Target, an SMI1/KNR4 family protein from *Tsukamurella spumae*: MPFENDGLVPWTPEQVQEVEEQIGPLPQEYRDFVLAVGTGDFSPRVVPSAGIIVDGFLSPLYVANRGGGFDAWVPAEYVPVVSGSGGALAIKTGTGEVFIANYDRGVDLGLEDDPSEEIMSRFLDSWNLLVDQMGSWDSIYE
Starting binder, an 88-residue minibinder: SLLDEIIDIVTDKLLEKYGGKLPSDVDKEEVKEAAREAAIEYFEKNPEKLESFNPENLSPVQKDIVDGLAEAAANKLMLEAYKKARRQ

In silico complex, binder last:
Amino acid sequence: MPFENDGLVPWTPEQVQEVEEQIGPLPQEYRDFVLAVGTGDFSPRVVPSAGIIVDGFLSPLYVANRGGGFDAWVPAEYVPVVSGSGGALAIKTGTGEVFIANYDRGVDLGLEDDPSEEIMSRFLDSWNLLVDQMGSWDSIYE
Amino acid sequence: SLLDEIIDIVTDKLLEKYGGKLPSDVDKEEVKEAAREAAIEYFEKNPEKLESFNPENLSPVQKDIVDGLAEAAANKLMLEAYKKARRQ
Repeated sequence: MPFENDGLVPWTPEQVQEVEEQIGPLPQEYRDFVLAVGTGDFSPRVVPSAGIIVDGFLSPLYVANRGGGFDAWVPAEYVPVVSGSGGALAIKTGTGEVFIANYDRGVDLGLEDDPSEEIMSRFLDSWNLLVDQMGSWDSIYE
Repeated sequence: SLLDEIIDIVTDKLLEKYGGKLPSDVDKEEVKEAAREAAIEYFEKNPEKLESFNPENLSPVQKDIVDGLAEAAANKLMLEAYKKARRQ
């Protein structure tokens, strides 16, 4: 299992229920992952082709509520789930597809508080594809 | 107050985990205010969670609340820093 040594904390069923009450049903693969593996920090790594650095799976509270920071620029049909520098990874709730949210692009566009599809790019077909690939990405702290 | 105790815990977590990522011109009072804003916003929507919060012995769920609020506050500070730097 990837991330076994990162100390990820599985969500409880109650936490999943609370998140889904706020934002609607989670894609099944992500839902299964947070219950079985969980969320928390992991060793930073570089997202191929995008160059952003990711270092954590976002907590239940953050997934449900967003933080009011750069994730305000992410349109409502996407749920940010992986935190990073210069961006995040998000899932599109209707399809389960993984998208890159490029916050550096949002800065260049002069975004303030409004969402923009212009920062979003499609990355991978599913959550399980993402998790399977992350083990091969370049690490920053090794 | 209970809320003030929670804000202090969130502030400590924010500085512990994210302090090195913050711009040097963000001082500790700004960090505490970001933590306060995040906590107030969450507990206004979830007053029952505040009433049951035990800052002396956090449950696993309460630890996750602290972690999430610290992360949200840090992201807000980083967005504000980017907006400030872009306008200069």

Every structure and binding outcome described here is the output of a structure prediction model, and nothing was measured in the laboratory.

The binder is a small bundle of helices, and helix 4 does most of the work at the interface. The site it faces on the target has two characters. One is greasy and aromatic: Leu58, Leu61, Tyr62, Phe70, Trp73 and Val107, with the glycine-rich loop Gly67 to Gly69 running between. The other is acidic: Asp41, Asp55, Asp71, Glu112 and Asp113, with Glu18 further out.

The starting binder matches both. On helix 4, its Ile65 and Leu69 pack on the target's Leu61, its Glu71 and Ala72 rest against Tyr62, its Leu79 covers Gly69 and Phe70, and its Tyr82 reaches Phe70 and Val107. Around them, binder lysines pair with target acids: Lys17 with Asp41, Lys21 with Asp55, Lys49 with Glu18 and Lys83 with Asp113. Each candidate below changes one binder residue in the best design so far, which starts as this one.

The first candidate swaps glutamate 71 to phenylalanine, on helix 4. The predicted effect is neutral, so the starting design stays the best. Glu71 already lies against the target's Leu58 and Tyr62, and Phe71 keeps both while adding Ser83. The extra contact is with a small polar residue, which probably offers an aromatic ring little.

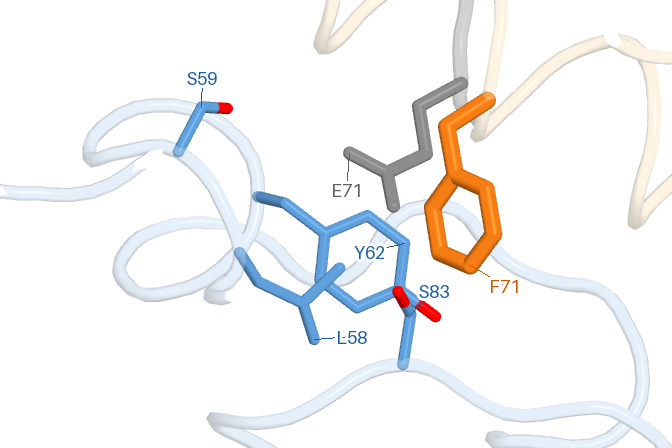
Glutamate 71 to phenylalanine, near the target's Leu58, Tyr62 and Ser83, with the old side chain in gray, the new one in orange and the target's residues in blue. The close-ups each come from a single predicted structure, whose polar contacts are dashed; the text goes by what most predictions agree on, which may be fewer bonds.

Next comes isoleucine 65 to methionine, also on helix 4. Again the predicted effect is neutral, and the best design so far is unchanged. Ile65 packs on the target's Leu61, whereas Met65 only grazes it. Elsewhere, the binder's Glu48 comes near the target's Glu18, a pairing of like charges. Neither change appears to matter much to the prediction.

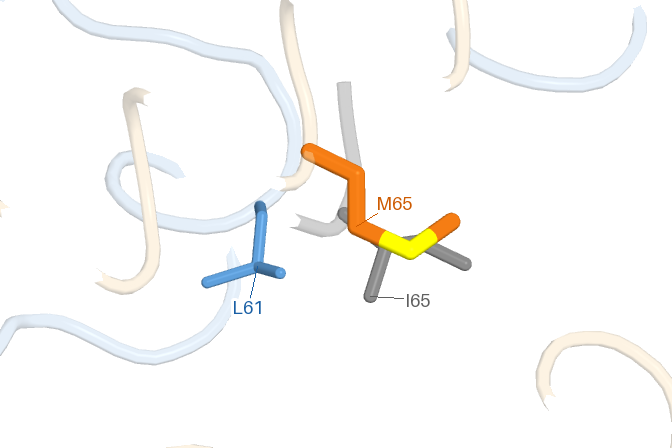
Isoleucine 65 to methionine, beside the target's Leu61.

Leucine 79 to phenylalanine is the next swap, further along helix 4. Here the predicted effect is positive, and this candidate becomes the best design so far. Leu79 packs on Gly69 and Phe70 of the target; Phe79 keeps both and extends to Ala72 and Trp73. A larger, aromatic side chain likely suits this aromatic patch by covering more of it.

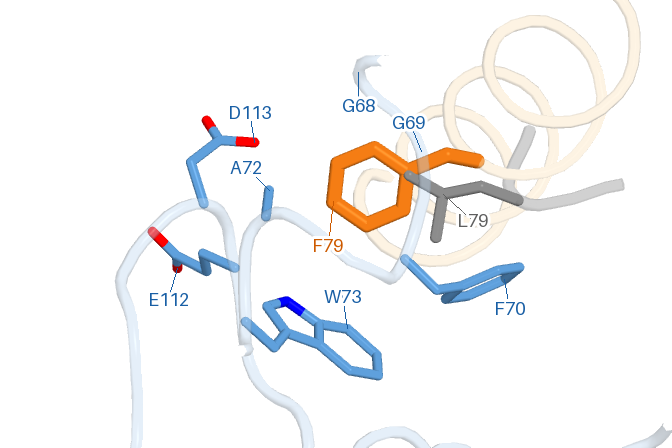
Leucine 79 to phenylalanine, facing the target's Gly69, Phe70, Ala72 and Trp73.

With Phe79 in place, a candidate returns to position 65 and swaps isoleucine 65 to phenylalanine. Its predicted effect is neutral, and the best design so far stays as it was. Ile65 now makes only light contact with the target's Leu61, and Phe65 packs on it properly, but Phe79 loses its contact with Ala72. The gain and the loss may roughly cancel.

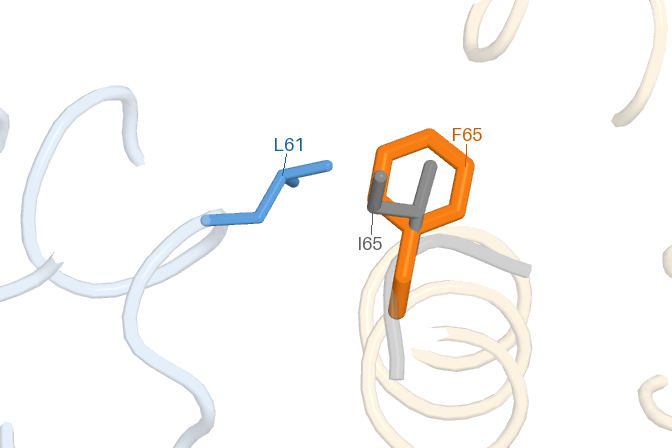
Isoleucine 65 to phenylalanine, beside the target's Leu61.

Glycine 68 to phenylalanine comes next, on the same helix. The predicted effect is positive, and the swap is carried forward. Gly68 has no side chain to offer and merely brushes the target's Ser59 and Leu61. Phe68 packs on Leu61, Tyr62 and Asn65, though the binder's Leu69 gives up its packing on Leu61. The likely reason is size: a bulky ring fills space that glycine leaves empty.

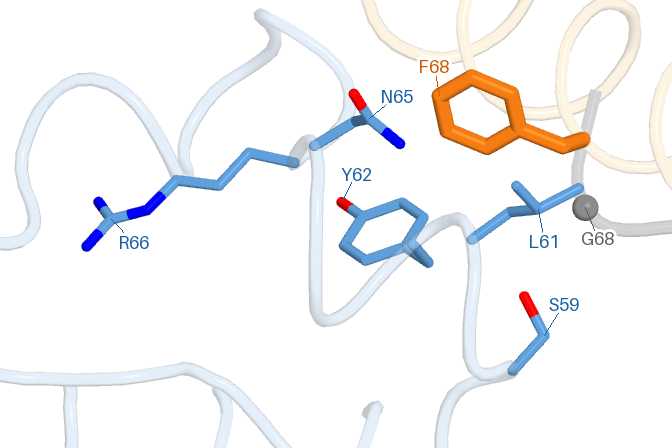
Glycine 68 to phenylalanine, near the target's Leu61, Tyr62 and Asn65.

In the following candidate, asparagine 75 to proline is the swap, in the middle of helix 4. The predicted effect is neutral, so Asn75 remains. Asn75 hydrogen-bonds to the target's Tyr62; Pro75 only skims Tyr62 and Gly69. Other contacts reshuffle: Lys21 pairs with Asp55 and Glu71 hydrogen-bonds to Ser59, while Tyr42 leaves Leu61 and Lys83 loses Asp113. With so much moving at once, the contacts don't show what balances what.

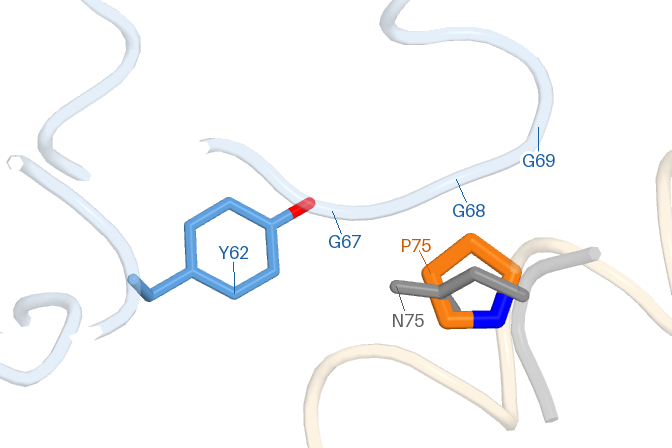
Asparagine 75 to proline, near the target's Tyr62 and Gly69.

Arginine 86 to asparagine changes a residue near the end of helix 4, and its predicted effect is neutral as well. The best design so far keeps Arg86. That arginine pairs with the target's Glu112, packs on Gly110 and hydrogen-bonds to its backbone. The shorter, uncharged Asn86 leaves only faint contacts there, but the neighboring Arg87 now pairs with Glu112. This replacement salt bridge may make up for the lost one.

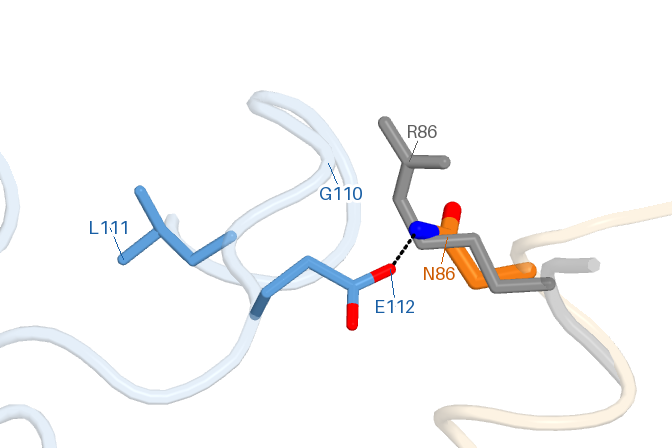
Arginine 86 to asparagine, by the target's Gly110, Leu111 and Glu112.

Another candidate tests phenylalanine 79 to tryptophan. The predicted effect is negative, and Phe79 stays. Trp79 still packs on Gly69, Phe70 and Trp73 and adds Asp113, but it drops Ala72. Ile65 regains its packing on Leu61, yet two salt bridges disappear: Lys83 with Asp113 and Arg86 with Glu112. The larger ring probably crowds the charged pairs beside it.

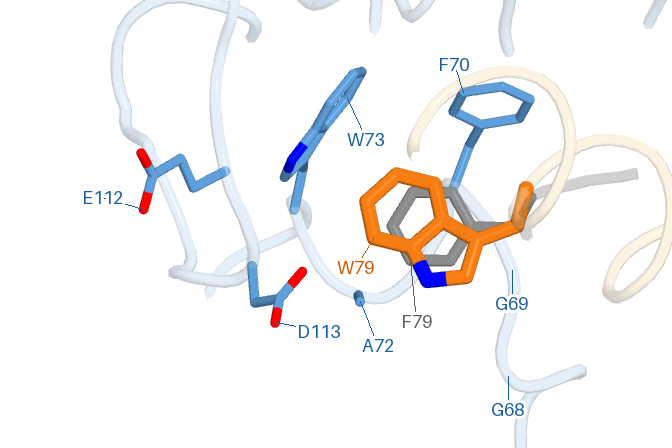
Phenylalanine 79 to tryptophan, facing the target's Phe70, Trp73 and Asp113.

Now position 68 is revisited, with phenylalanine 68 to threonine. The predicted effect is strongly negative, and Phe68 is kept. Thr68 still packs on the target's Leu61 and Tyr62 and even gains a hydrogen bond to Ser59, but it no longer reaches Asn65. One polar contact seems a poor exchange for the broad surface of the ring.

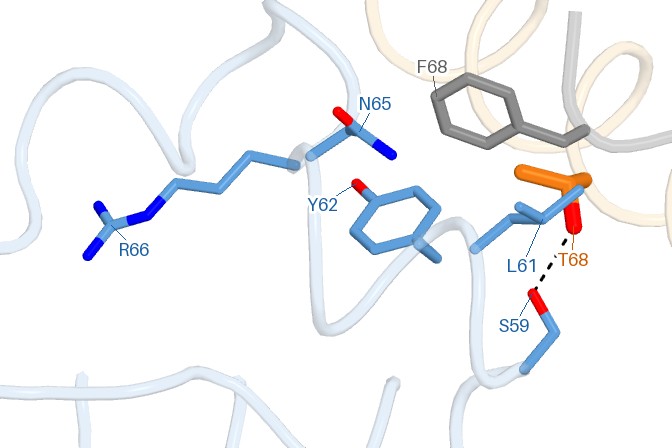
Phenylalanine 68 to threonine, near the target's Ser59, Leu61, Tyr62 and Asn65.

Phenylalanine 79 to leucine restores the original residue at that position, this time alongside Phe68. The predicted effect is neutral, and the best design so far still carries Phe79. Leu79 keeps Gly69 and Phe70 but gives up Ala72 and Trp73, while Lys83 packs on Glu112. So the advantage phenylalanine showed over leucine earlier does not clearly reappear once Phe68 is present.

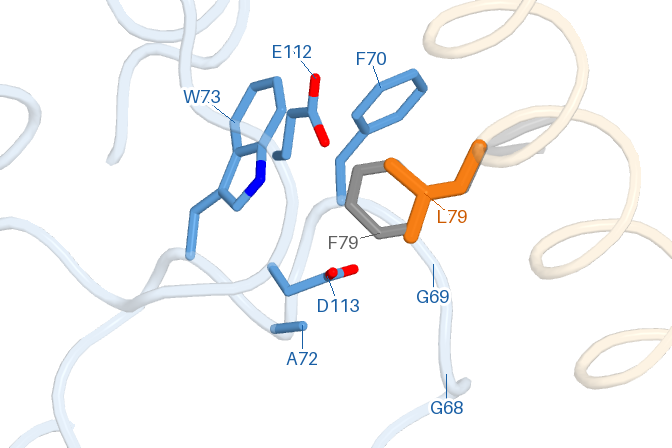
Phenylalanine 79 to leucine, facing the target's Gly69, Phe70, Ala72 and Trp73.

Away from helix 4, lysine 49 to asparagine alters helix 3. The predicted effect is neutral, with no change to the best design so far. Lys49 forms a salt bridge with the target's Glu18; Asn49, which carries no charge, has no steady contact with the target. Tyr42 also loses its packing on Leu61. The prediction seems to place little weight on this outlying charge pair.

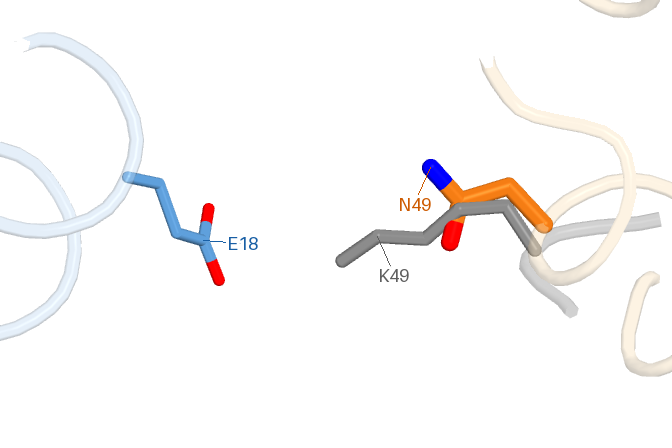
Lysine 49 to asparagine, near the target's Glu18.

The same position is then tried with lysine 49 to arginine. Once more the predicted effect is neutral, and Lys49 stays. Both side chains are positively charged, and Arg49 makes the same salt bridge with the target's Glu18, so a similar result is unsurprising.

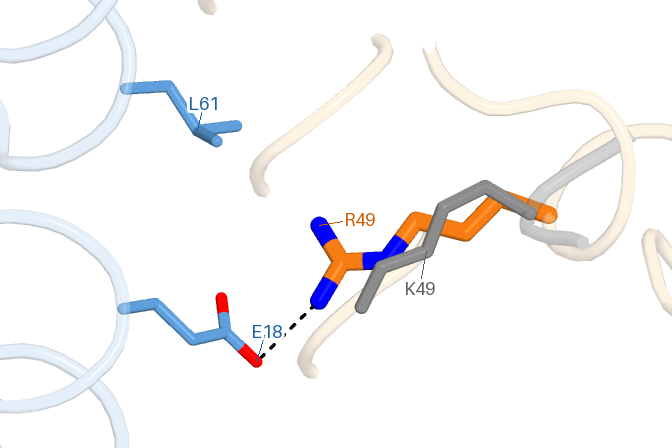
Lysine 49 to arginine, near the target's Glu18 and Leu61.

Glycine 20 to aspartate is a swap on helix 1, next to Gly19. The predicted effect is positive, and Asp20 joins the best design so far. Neither Gly20 nor Asp20 has a steady contact with the target, and no other contact is seen to change. The contacts therefore don't explain this gain, and its cause stays open.

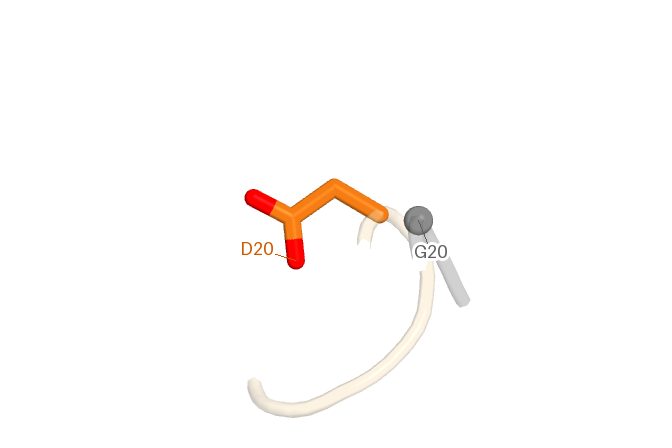
Glycine 20 to aspartate, with no target residue close enough to be drawn.

Back on helix 4, the next candidate swaps asparagine 75 to aspartate. The predicted effect is positive, and Asp75 is carried forward. Like Asn75, it hydrogen-bonds to the target's Tyr62, and it now packs on that residue too. It also sits close to the target's Asp71, where two negative charges should repel. The firmer hold on Tyr62 may outweigh that cost.

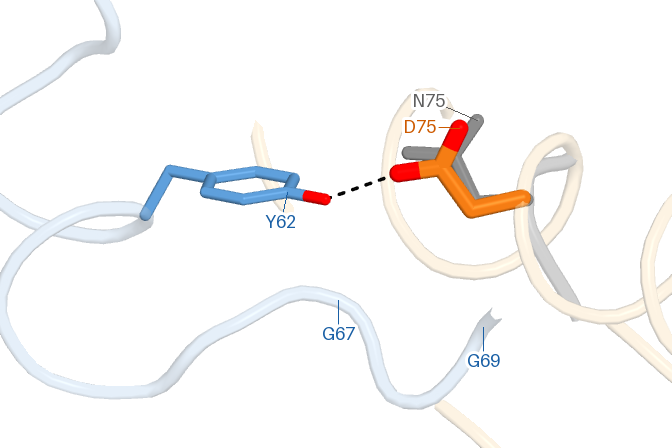
Asparagine 75 to aspartate, near the target's Tyr62, Gly67 and Gly69.

Arginine 87 to lysine affects the residue next to Arg86. Its predicted effect is neutral, and Arg87 remains. Arg87 only just touches the target's Glu112, and Lys87 has no steady contact at all. On helix 2, Lys45 also loses a hydrogen bond to Asn65. The positive charge is kept, and there was little contact to lose at this position.

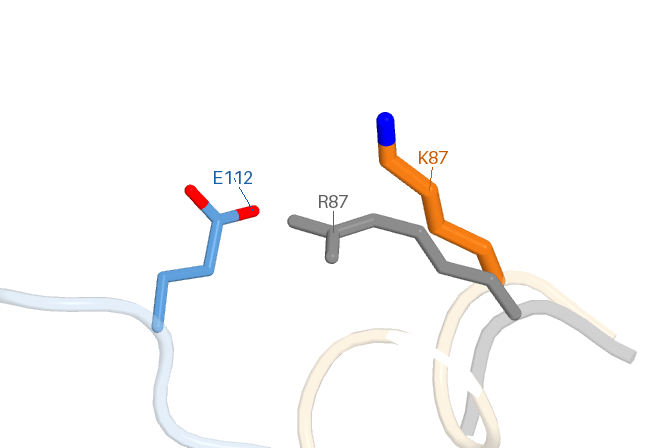
Arginine 87 to lysine, near the target's Glu112.

On helix 1, lysine 17 to leucine removes a positive charge. The predicted effect is neutral, so the best design so far retains Lys17. The salt bridge between Lys17 and the target's Asp41 is gone, and Leu17 finds no steady contact to replace it. Meanwhile, Asp75 no longer sits close to Asp71, which relieves a clash of like charges and may offset the loss.

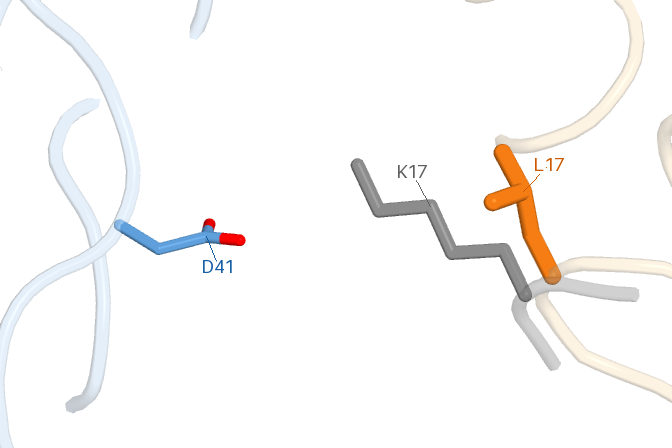
Lysine 17 to leucine, near the target's Asp41.

Phenylalanine 79 to serine puts a small polar residue in the aromatic patch. The predicted effect is negative, and Phe79 holds its place. Ser79 still touches Gly69 and Phe70 but loses Trp73, and the whole binder shifts on the target. Tyr82 gains a hydrogen bond to Asp104 and Lys83 packs on Phe70, while Lys17 loses Asp41 and Ile65 loses Leu61. Serine is probably too small and polar to anchor the helix here.

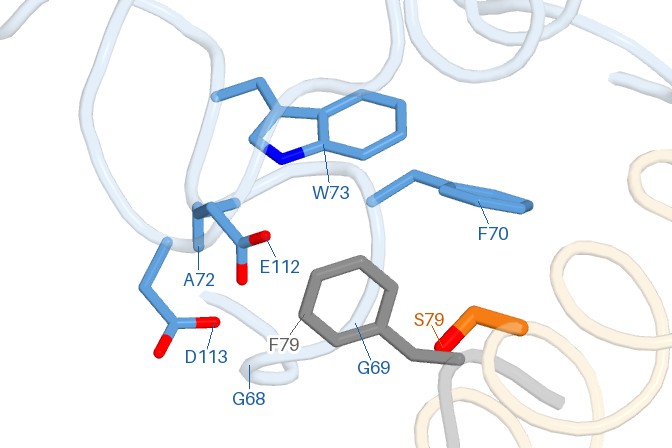
Phenylalanine 79 to serine, facing the target's Gly69, Phe70 and Trp73.

Another swap at position 68 is phenylalanine 68 to leucine. The predicted effect is strongly negative, and Phe68 stays. Leu68 is greasy and still packs on the target's Leu61 and Tyr62, but it loses Asn65, just as Thr68 does. Tyr42 moves from Leu61 to Asn65, Lys17 loses its salt bridge with Asp41, and Ile65 loses Leu61. Greasiness alone appears insufficient; the size or aromaticity of the ring seems to matter.

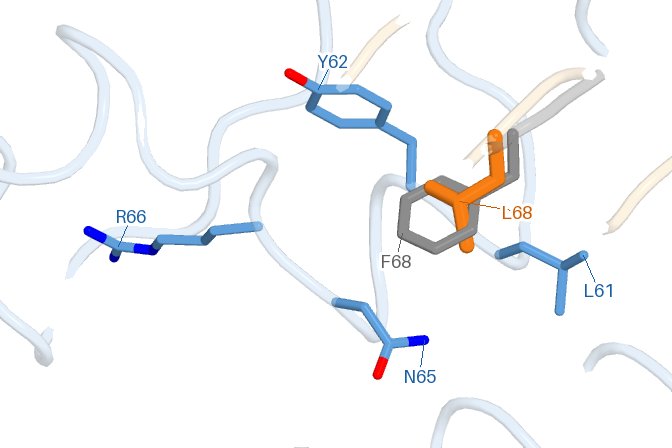
Phenylalanine 68 to leucine, near the target's Leu61, Tyr62 and Asn65.

The overall best design carries four swaps: glycine 20 to aspartate, glycine 68 to phenylalanine, asparagine 75 to aspartate and leucine 79 to phenylalanine. Compared with the starting design, its predicted effect is strongly positive, and its modelled interface is confident.

Final binder: SLLDEIIDIVTDKLLEKYGDKLPSDVDKEEVKEAAREAAIEYFEKNPEKLESFNPENLSPVQKDIVDFLAEAAADKLMFEAYKKARRQ

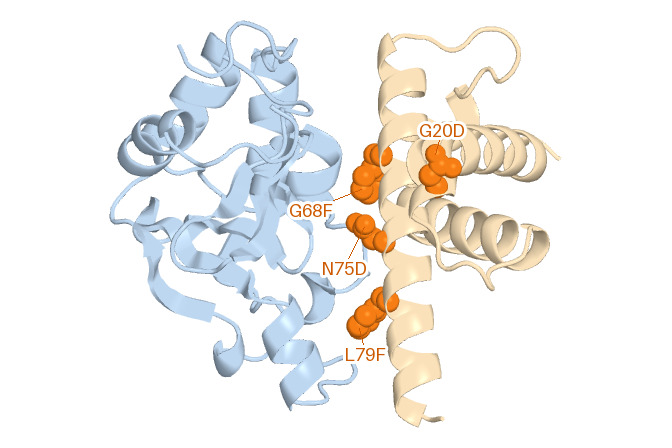
The whole final complex, with the target in pale blue, the binder in pale orange and the side chains that differ from the start as orange spheres.

What this target wants, as far as the predictions go, is a helix that lays aromatic side chains along its greasy strip. Position 68 is the most demanding: phenylalanine, against Leu61, Tyr62 and Asn65, is favored over glycine, threonine and leucine. Position 79, against Gly69, Phe70 and Trp73, calls for a greasy side chain of middling size. Phenylalanine and leucine both serve, with phenylalanine ahead in only one of two comparisons, while tryptophan and serine are disfavored.

Position 75 favors a small acidic side chain that hydrogen-bonds to Tyr62, despite the nearby Asp71; asparagine and proline rank level with each other behind it. Position 65 is tolerant, since isoleucine, methionine and phenylalanine all fare alike beside Leu61. Position 71 accepts glutamate or phenylalanine. Tyr82 also packs on Phe70, Trp73 and Val107 in the final model, but no swap tests it.

The acidic rim makes positive charges on the binder a sensible match, yet no single one tested proves essential in the predictions. Losing the charge at position 17, 49 or 86 leaves the ranking about level, and at 86 a neighboring arginine steps in. Lys83, which pairs with Asp113, is untested. Aspartate at position 20 is favored for reasons the contacts don't reveal, so it is weak ground for a general rule.

The predictions advise against shrinking the ring at position 68, placing a small polar residue at 79, or assuming that a bigger ring is always better. They also caution against judging a swap by one new hydrogen bond: threonine 68 gains one and still fares far worse.